Q: The target is a bacterial DUF433 domain-containing protein, with this sequence: MVASIDIGTLITRDPKLHSGRPIIAGTGTSVGRIAALYKQGYSAEEIAADKPHLTLVQIYAALTYYHANQAEIDTDLAEEQAAYEELAALHYSKQHQQ

The starting design is a 91-residue minibinder: MKYKKNPYGVEFRQLRFKIPKGETEEEVEKRVADLGAVLNNFDQGYNEMVFLAPKDDAKDIIKEMEKNGLTFIRDYKVLFAENGIPVRVSQ

The predicted pose of the binder on its target:
């Protein structure tokens, strides 16, 4: 017996993971991570090769969610990038006296 | 995969920890907020928190996280993608 996959269940939120941001269900991988890789020009197949615990269906589900909710995901990515850049700037200043 | 340098050339490690049972990510994050790492939630499991920390500070930061109740699992090398997002890389 073979059951069809309900693709609406492939993306979910868990308040205990990623501050409730969208994730691939049953994993710790955020939609934002998949979207970030896709925006660098990597295909879904290339992403799957780098993340062997994820299926191509899961990756396409994350990309579909991203395209449907770009503003949300882009905001999340920008906030994380700003935090990393701020930490790098602070660390550089401590190493080089500003 | 395509990478760029962080604008300041600062190398980072991704540090992965288990958090204490019964605590939320928010509670733990507030407790460790000033240790010199930032939260990175890209590839965590349940009851885990993942941080980025400057490589030069990573050992000291791991010790401070453990003093705050987190249990260190492992670390990874990271590079930054062209869009500025950290990417865990194999070895």

Where do they meet?

A: The binder lies across two helical stretches of the target, one carrying Arg33, Ala36 and Gln40, the other Tyr84, Leu87, Ala88 and His91. It also reaches the target's loops at His18, Gly28 and Tyr42. Every structure and outcome here is predicted by a model, and none is measured.

Q: The first trial makes the binder replacements Leu39→Phe, Asn41→Asp and Pro54→Ala. What happens?

A: Computed binding goes down. Originally, Leu39 grazes the target's Tyr84, Asn41 holds the target's His18 through packing and a backbone hydrogen bond, and Pro54 rests on the target's Leu87 and His91. The variant has no reliable pose, so no single replacement can be blamed.

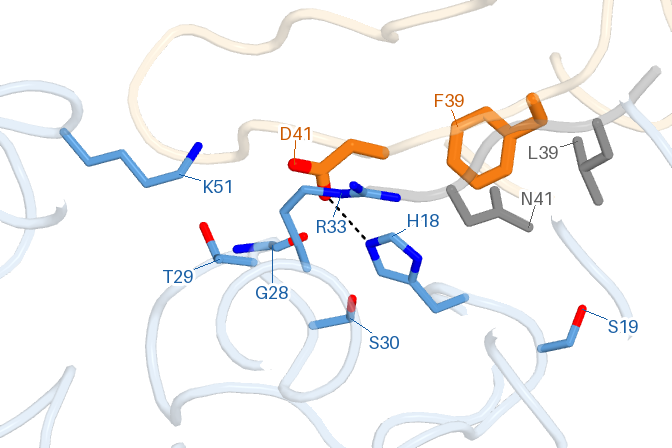
Asn41→Asp and Leu39→Phe near the target's His18, Ser30 and Arg33, with old side chains gray, new ones orange and target residues blue. Here and below, any dashes link polar atoms that lie close in one sampled model; the description keeps to bonds found in a majority of the models.

Q: What about Asn6→Leu, Leu39→Asn and Glu82→Val?

A: Computed binding goes down, and the placement is again uncertain. Of the original residues, only Leu39 reaches the target, lightly, at Tyr84. These contacts do not explain the loss.

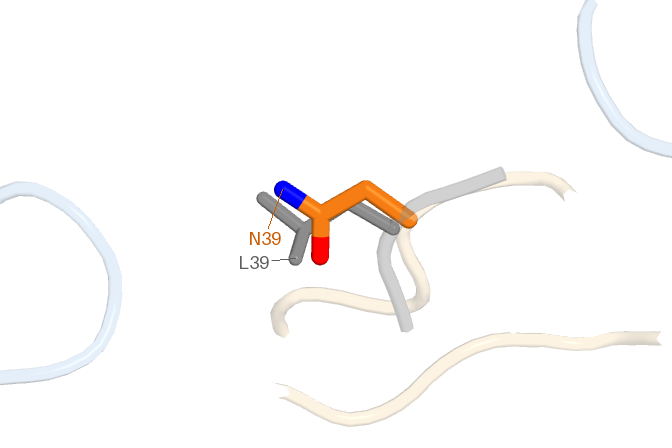
Leu39→Asn, with no target residue near enough to draw.

Q: And Gly36→Leu alone?

A: This trial sends computed binding up and becomes the current lead. Glycine hardly reaches the target's Leu87, whereas leucine packs against both Leu87 and Leu90, probably covering exposed hydrophobic surface on that helix. The binder's Met1 and Lys2 also find new contacts, while its Tyr8 loses some.

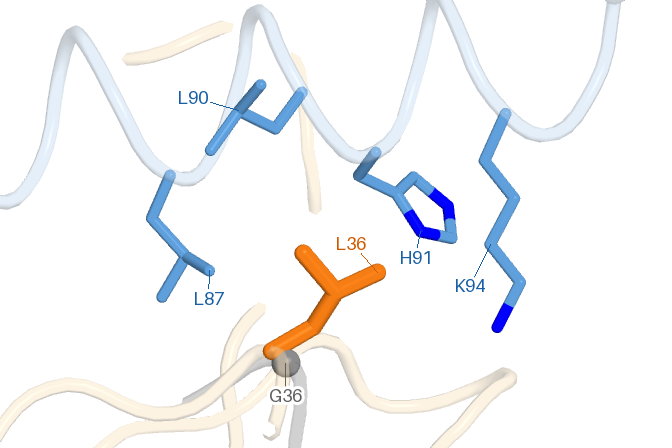
Gly36→Leu beside the target's Leu87, Leu90 and His91.

Q: How do Asn40→Lys, Gly45→Ser and Tyr46→Ile fare?

A: Computed binding goes down steeply, with no dependable pose. In the current lead, Asn40 hydrogen-bonds to the target's Glu80 and Tyr84. Gly45 brushes the target's Leu17, and Tyr46 packs against it while hydrogen-bonding to the target's Asp14. Disturbing any of these could matter.

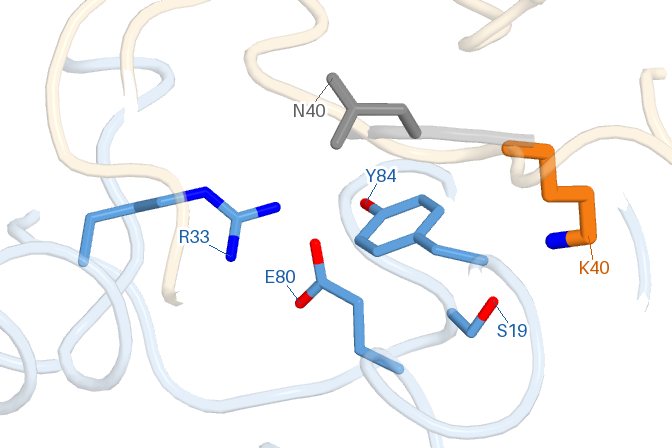
Asn40→Lys, overlaid on the earlier pose, near the target's Arg33, Glu80 and Tyr84.

Q: What if Asn40→Lys comes with Arg74→Lys and Phe80→Leu?

A: Computed binding goes up by a large margin, and all three join Leu36 in the current lead. Lys40 gives up asparagine's hydrogen bonds, and position 74 has no steady contact before or after. Leu80 packs on the target's Tyr84, which Phe80 was no longer steadily touching. The pose shifts, and the binder's Tyr3 gains a hydrogen bond to the target's Tyr42. The credit cannot be divided, but tolerance of Lys40 here suggests that the previous trial suffered at position 45 or 46.

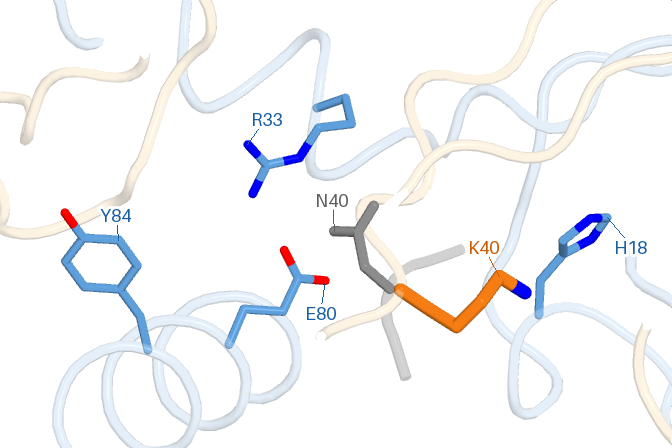
Asn40→Lys near the target's His18, Arg33, Glu80 and Tyr84.

Q: What does Leu52→Ile do?

A: It takes computed binding a long way down. Leucine only skims the target's Tyr84 and Leu87, while isoleucine packs on Tyr84, but the binder loses contacts elsewhere, including Tyr3's hydrogen bond. Branching closer to the backbone may disturb how the binder's strand sits.

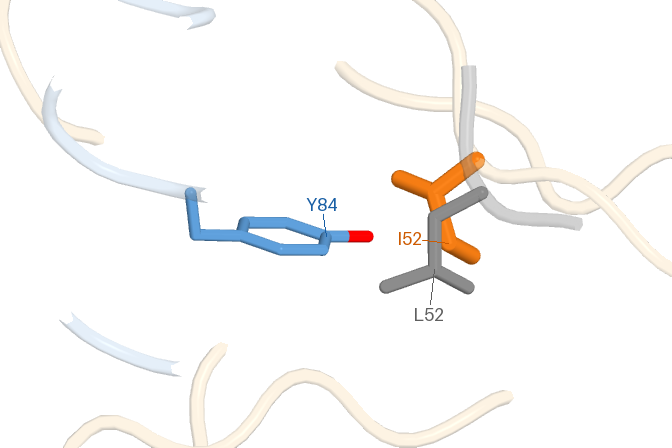
Leu52→Ile beside the target's Tyr84.

Q: And Phe12→Tyr?

A: Computed binding goes down sharply, and no trustworthy pose remains. Phe12 nestles against the target's Tyr84, Leu87 and Ala88. An added hydroxyl plausibly lacks room or a hydrogen-bond partner in this largely nonpolar patch.

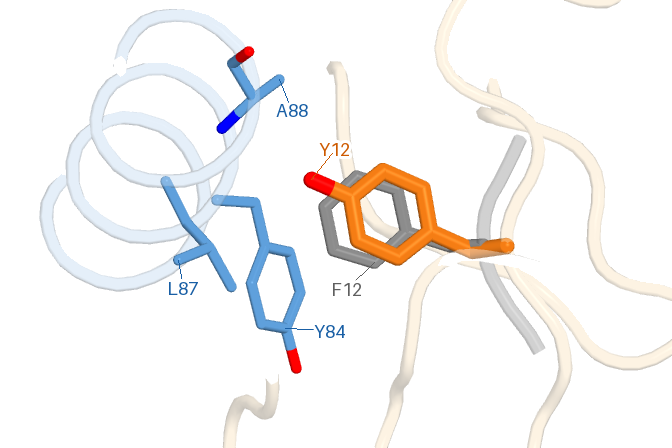
Phe12→Tyr beside the target's Tyr84, Leu87 and Ala88.

Q: What comes of Gln44→Pro?

A: Computed binding goes far down. Gln44 forms backbone-to-backbone hydrogen bonds with the target's Gly28 and Thr29. Proline still packs on Gly28 and makes a backbone hydrogen bond to the target's His53, but the original pairing disappears, probably because proline has no amide hydrogen and restricts the loop's shape.

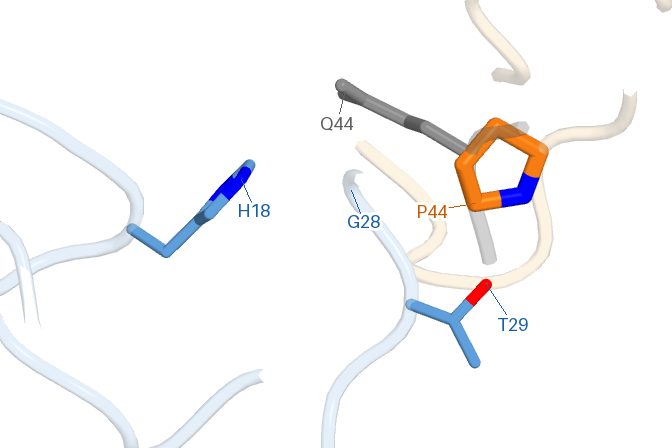
Gln44→Pro near the target's His18, Gly28 and Thr29.

Q: How about Asn41→Asp, Asp56→Glu and Ile85→Leu?

A: Together they bring computed binding down heavily. Asp41 trades a backbone hydrogen bond to the target's Arg33 for a salt bridge with it. Glu56 keeps the hydrogen bonds to the target's His91 and Gln95, and Leu85 adds the target's Glu80 to its packing on Ala36 and Leu77. These contacts look harmless and leave the drop unexplained, though the binder's Pro7 loses packing on the target's Tyr84 and Ala88.

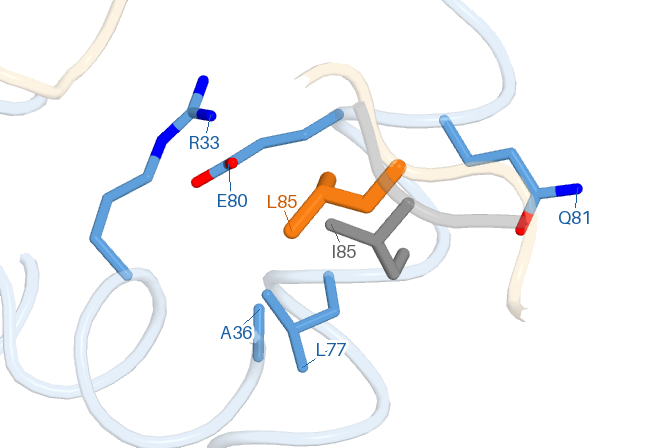
Ile85→Leu near the target's Ala36, Leu77 and Glu80.

Q: And Glu29→Leu, Leu52→Ile and Asn83→Asp?

A: Computed binding again goes down greatly. Position 29 loses its faint touch on the target's Leu17, position 83 stays marginal beside the target's Lys39 and Gln81, and Ile52 packs on the target's Tyr84. Since Leu52→Ile is costly alone, it could account for this result.

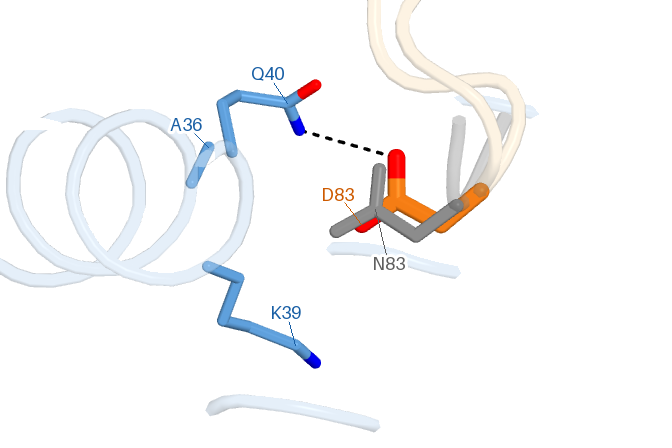
Asn83→Asp near the target's Ala36, Lys39 and Gln40.

Q: What happens with Met1→Leu?

A: Computed binding goes down a great deal. Methionine lies along the target's Gln40, Gly41 and Tyr42, whereas leucine misses Gly41, and the binder's Pro7 also loses packing. The longer, unbranched side chain may follow this surface better.

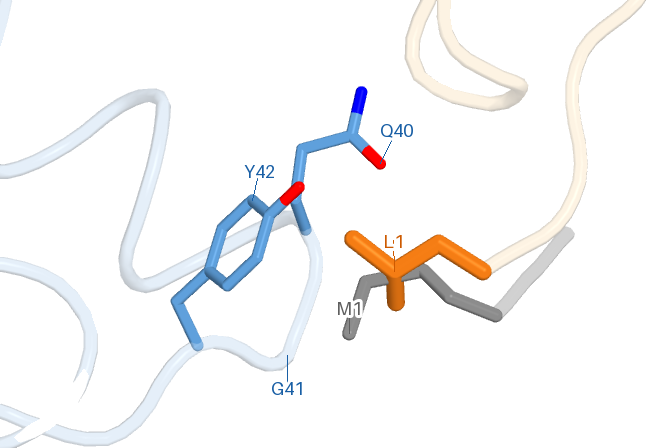
Met1→Leu beside the target's Gln40, Gly41 and Tyr42.

Q: And with Pro86→Ser?

A: Down goes computed binding, by a wide margin. Pro86 packs on the target's Tyr84 and makes a backbone hydrogen bond to its Arg33. Serine exchanges both for a hydrogen bond to the target's Gln40, which apparently cannot make up for the ring's packing and rigidity.

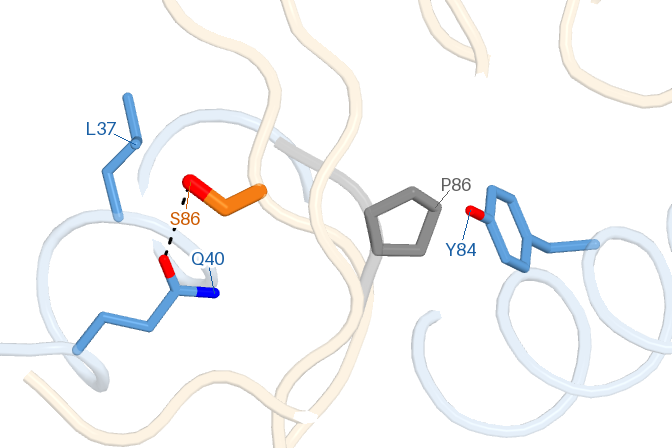
Pro86→Ser near the target's Leu37, Gln40 and Tyr84.

Q: How does the trial with Tyr3→Phe, Asn41→Asp and Asn83→Asp go?

A: Computed binding goes down steeply. Without the hydroxyl, Phe3 cannot hydrogen-bond to the target's Tyr42, and it no longer packs on the target's Gln40. Asp41 again forms a salt bridge with the target's Arg33, while Asp83 stays peripheral. Losing Tyr3 is a plausible cause, but it is not isolated.

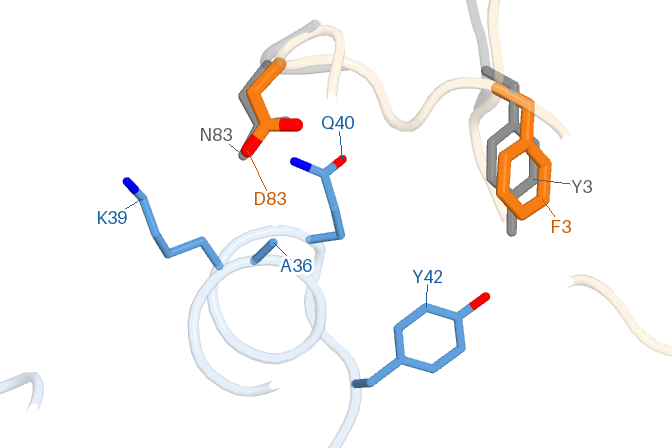
Asn83→Asp and Tyr3→Phe near the target's Lys39, Gln40 and Tyr42.

Q: What does Asn83→Asp do by itself?

A: Computed binding stays about level, so the current lead stands. A glancing contact with the target's Lys39 becomes a salt bridge, while the binder's Pro7 loses packing. An exposed charge pair may gain little over contact with water. The earlier drops involving Asp83 probably owe more to the accompanying replacements.

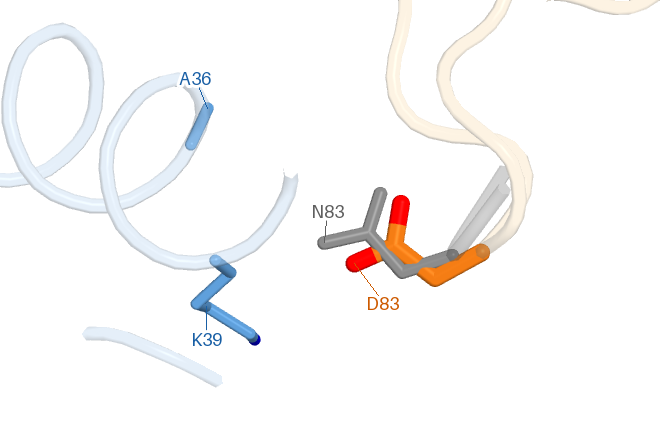
Asn83→Asp beside the target's Ala36 and Lys39.

Q: And Asn41→Asp, Asn83→Asp and Ile85→Leu together?

A: Computed binding goes far down. Asp41 loses the hydrogen bond to the target's Arg33 and finds no steady partner. Asp83 makes a backbone hydrogen bond to the target's Gln81, and Leu85 shifts from the target's Ala36 toward Glu80, keeping Leu77. Every trial containing Asp41 has lost ground, which makes it a suspect, though never on its own.

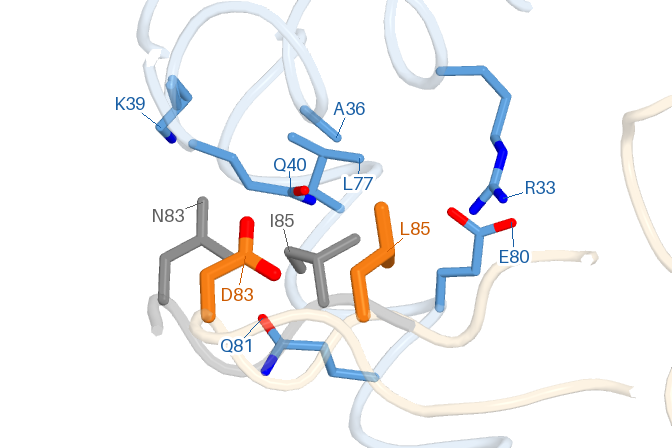
Ile85→Leu and Asn83→Asp near the target's Ala36, Leu77, Glu80 and Gln81.

Q: What about Lys2→Arg?

A: Computed binding is essentially unchanged, and Lys2 stays. Both residues hydrogen-bond to the target's Gln40 through the backbone, which may be why swapping one long, positive side chain for another matters little.

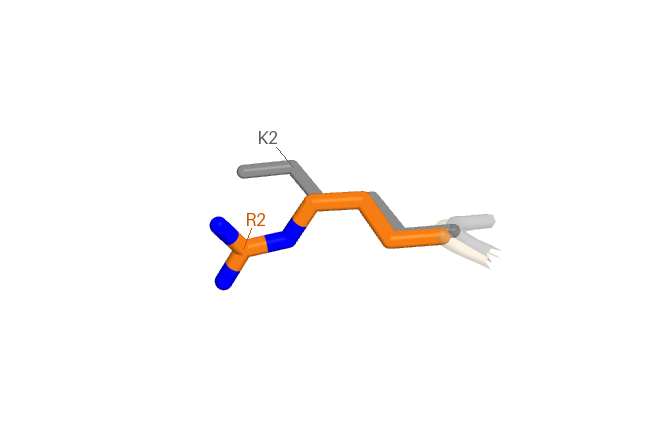
Lys2→Arg, with no target residue close enough to show.

Q: Which design comes out best?

A: The one carrying Gly36→Leu, Asn40→Lys, Arg74→Lys and Phe80→Leu. Its computed binding is far above the starting design's, with a confidently predicted interface, although Leu36 no longer makes steady contact in the shifted pose. Its sequence is: MKYKKNPYGVEFRQLRFKIPKGETEEEVEKRVADLLAVLKNFDQGYNEMVFLAPKDDAKDIIKEMEKNGLTFIKDYKVLLAENGIPVRVSQ

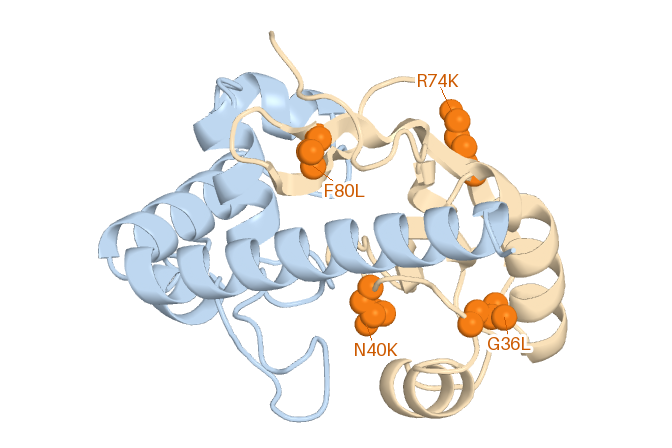
The final complex, with the target pale blue, the binder pale orange and the side chains that differ from the start as orange spheres.

Q: What does this target want from a binder?

A: The predictions favor closely fitted nonpolar side chains against the target's Tyr84, Leu87 and Ala88, supplied by the binder's Pro7, Phe12, Leu39, Leu80 and Pro86. They also favor methionine at binder position 1 along the target's Gln40 to Tyr42, probably helped by Tyr3's hydroxyl, and a residue at binder position 44 whose backbone can pair with the target's Gly28 and Thr29. Around these, the binder's Asp56 and Asp57 hydrogen-bond to the target's His91, and its Asp43 and Arg88 form salt bridges with the target's Lys51 and Asp50, respectively, though the value of these is not isolated.

In the binder, the predictions argue against leucine at 1, tyrosine at 12, proline at 44, isoleucine at 52, serine at 86 and, less certainly, aspartate at 41. Arginine at 2 and aspartate at 83 are tolerated without benefit. Overall, they favor preserving side-chain shape and backbone pairing over adding salt bridges.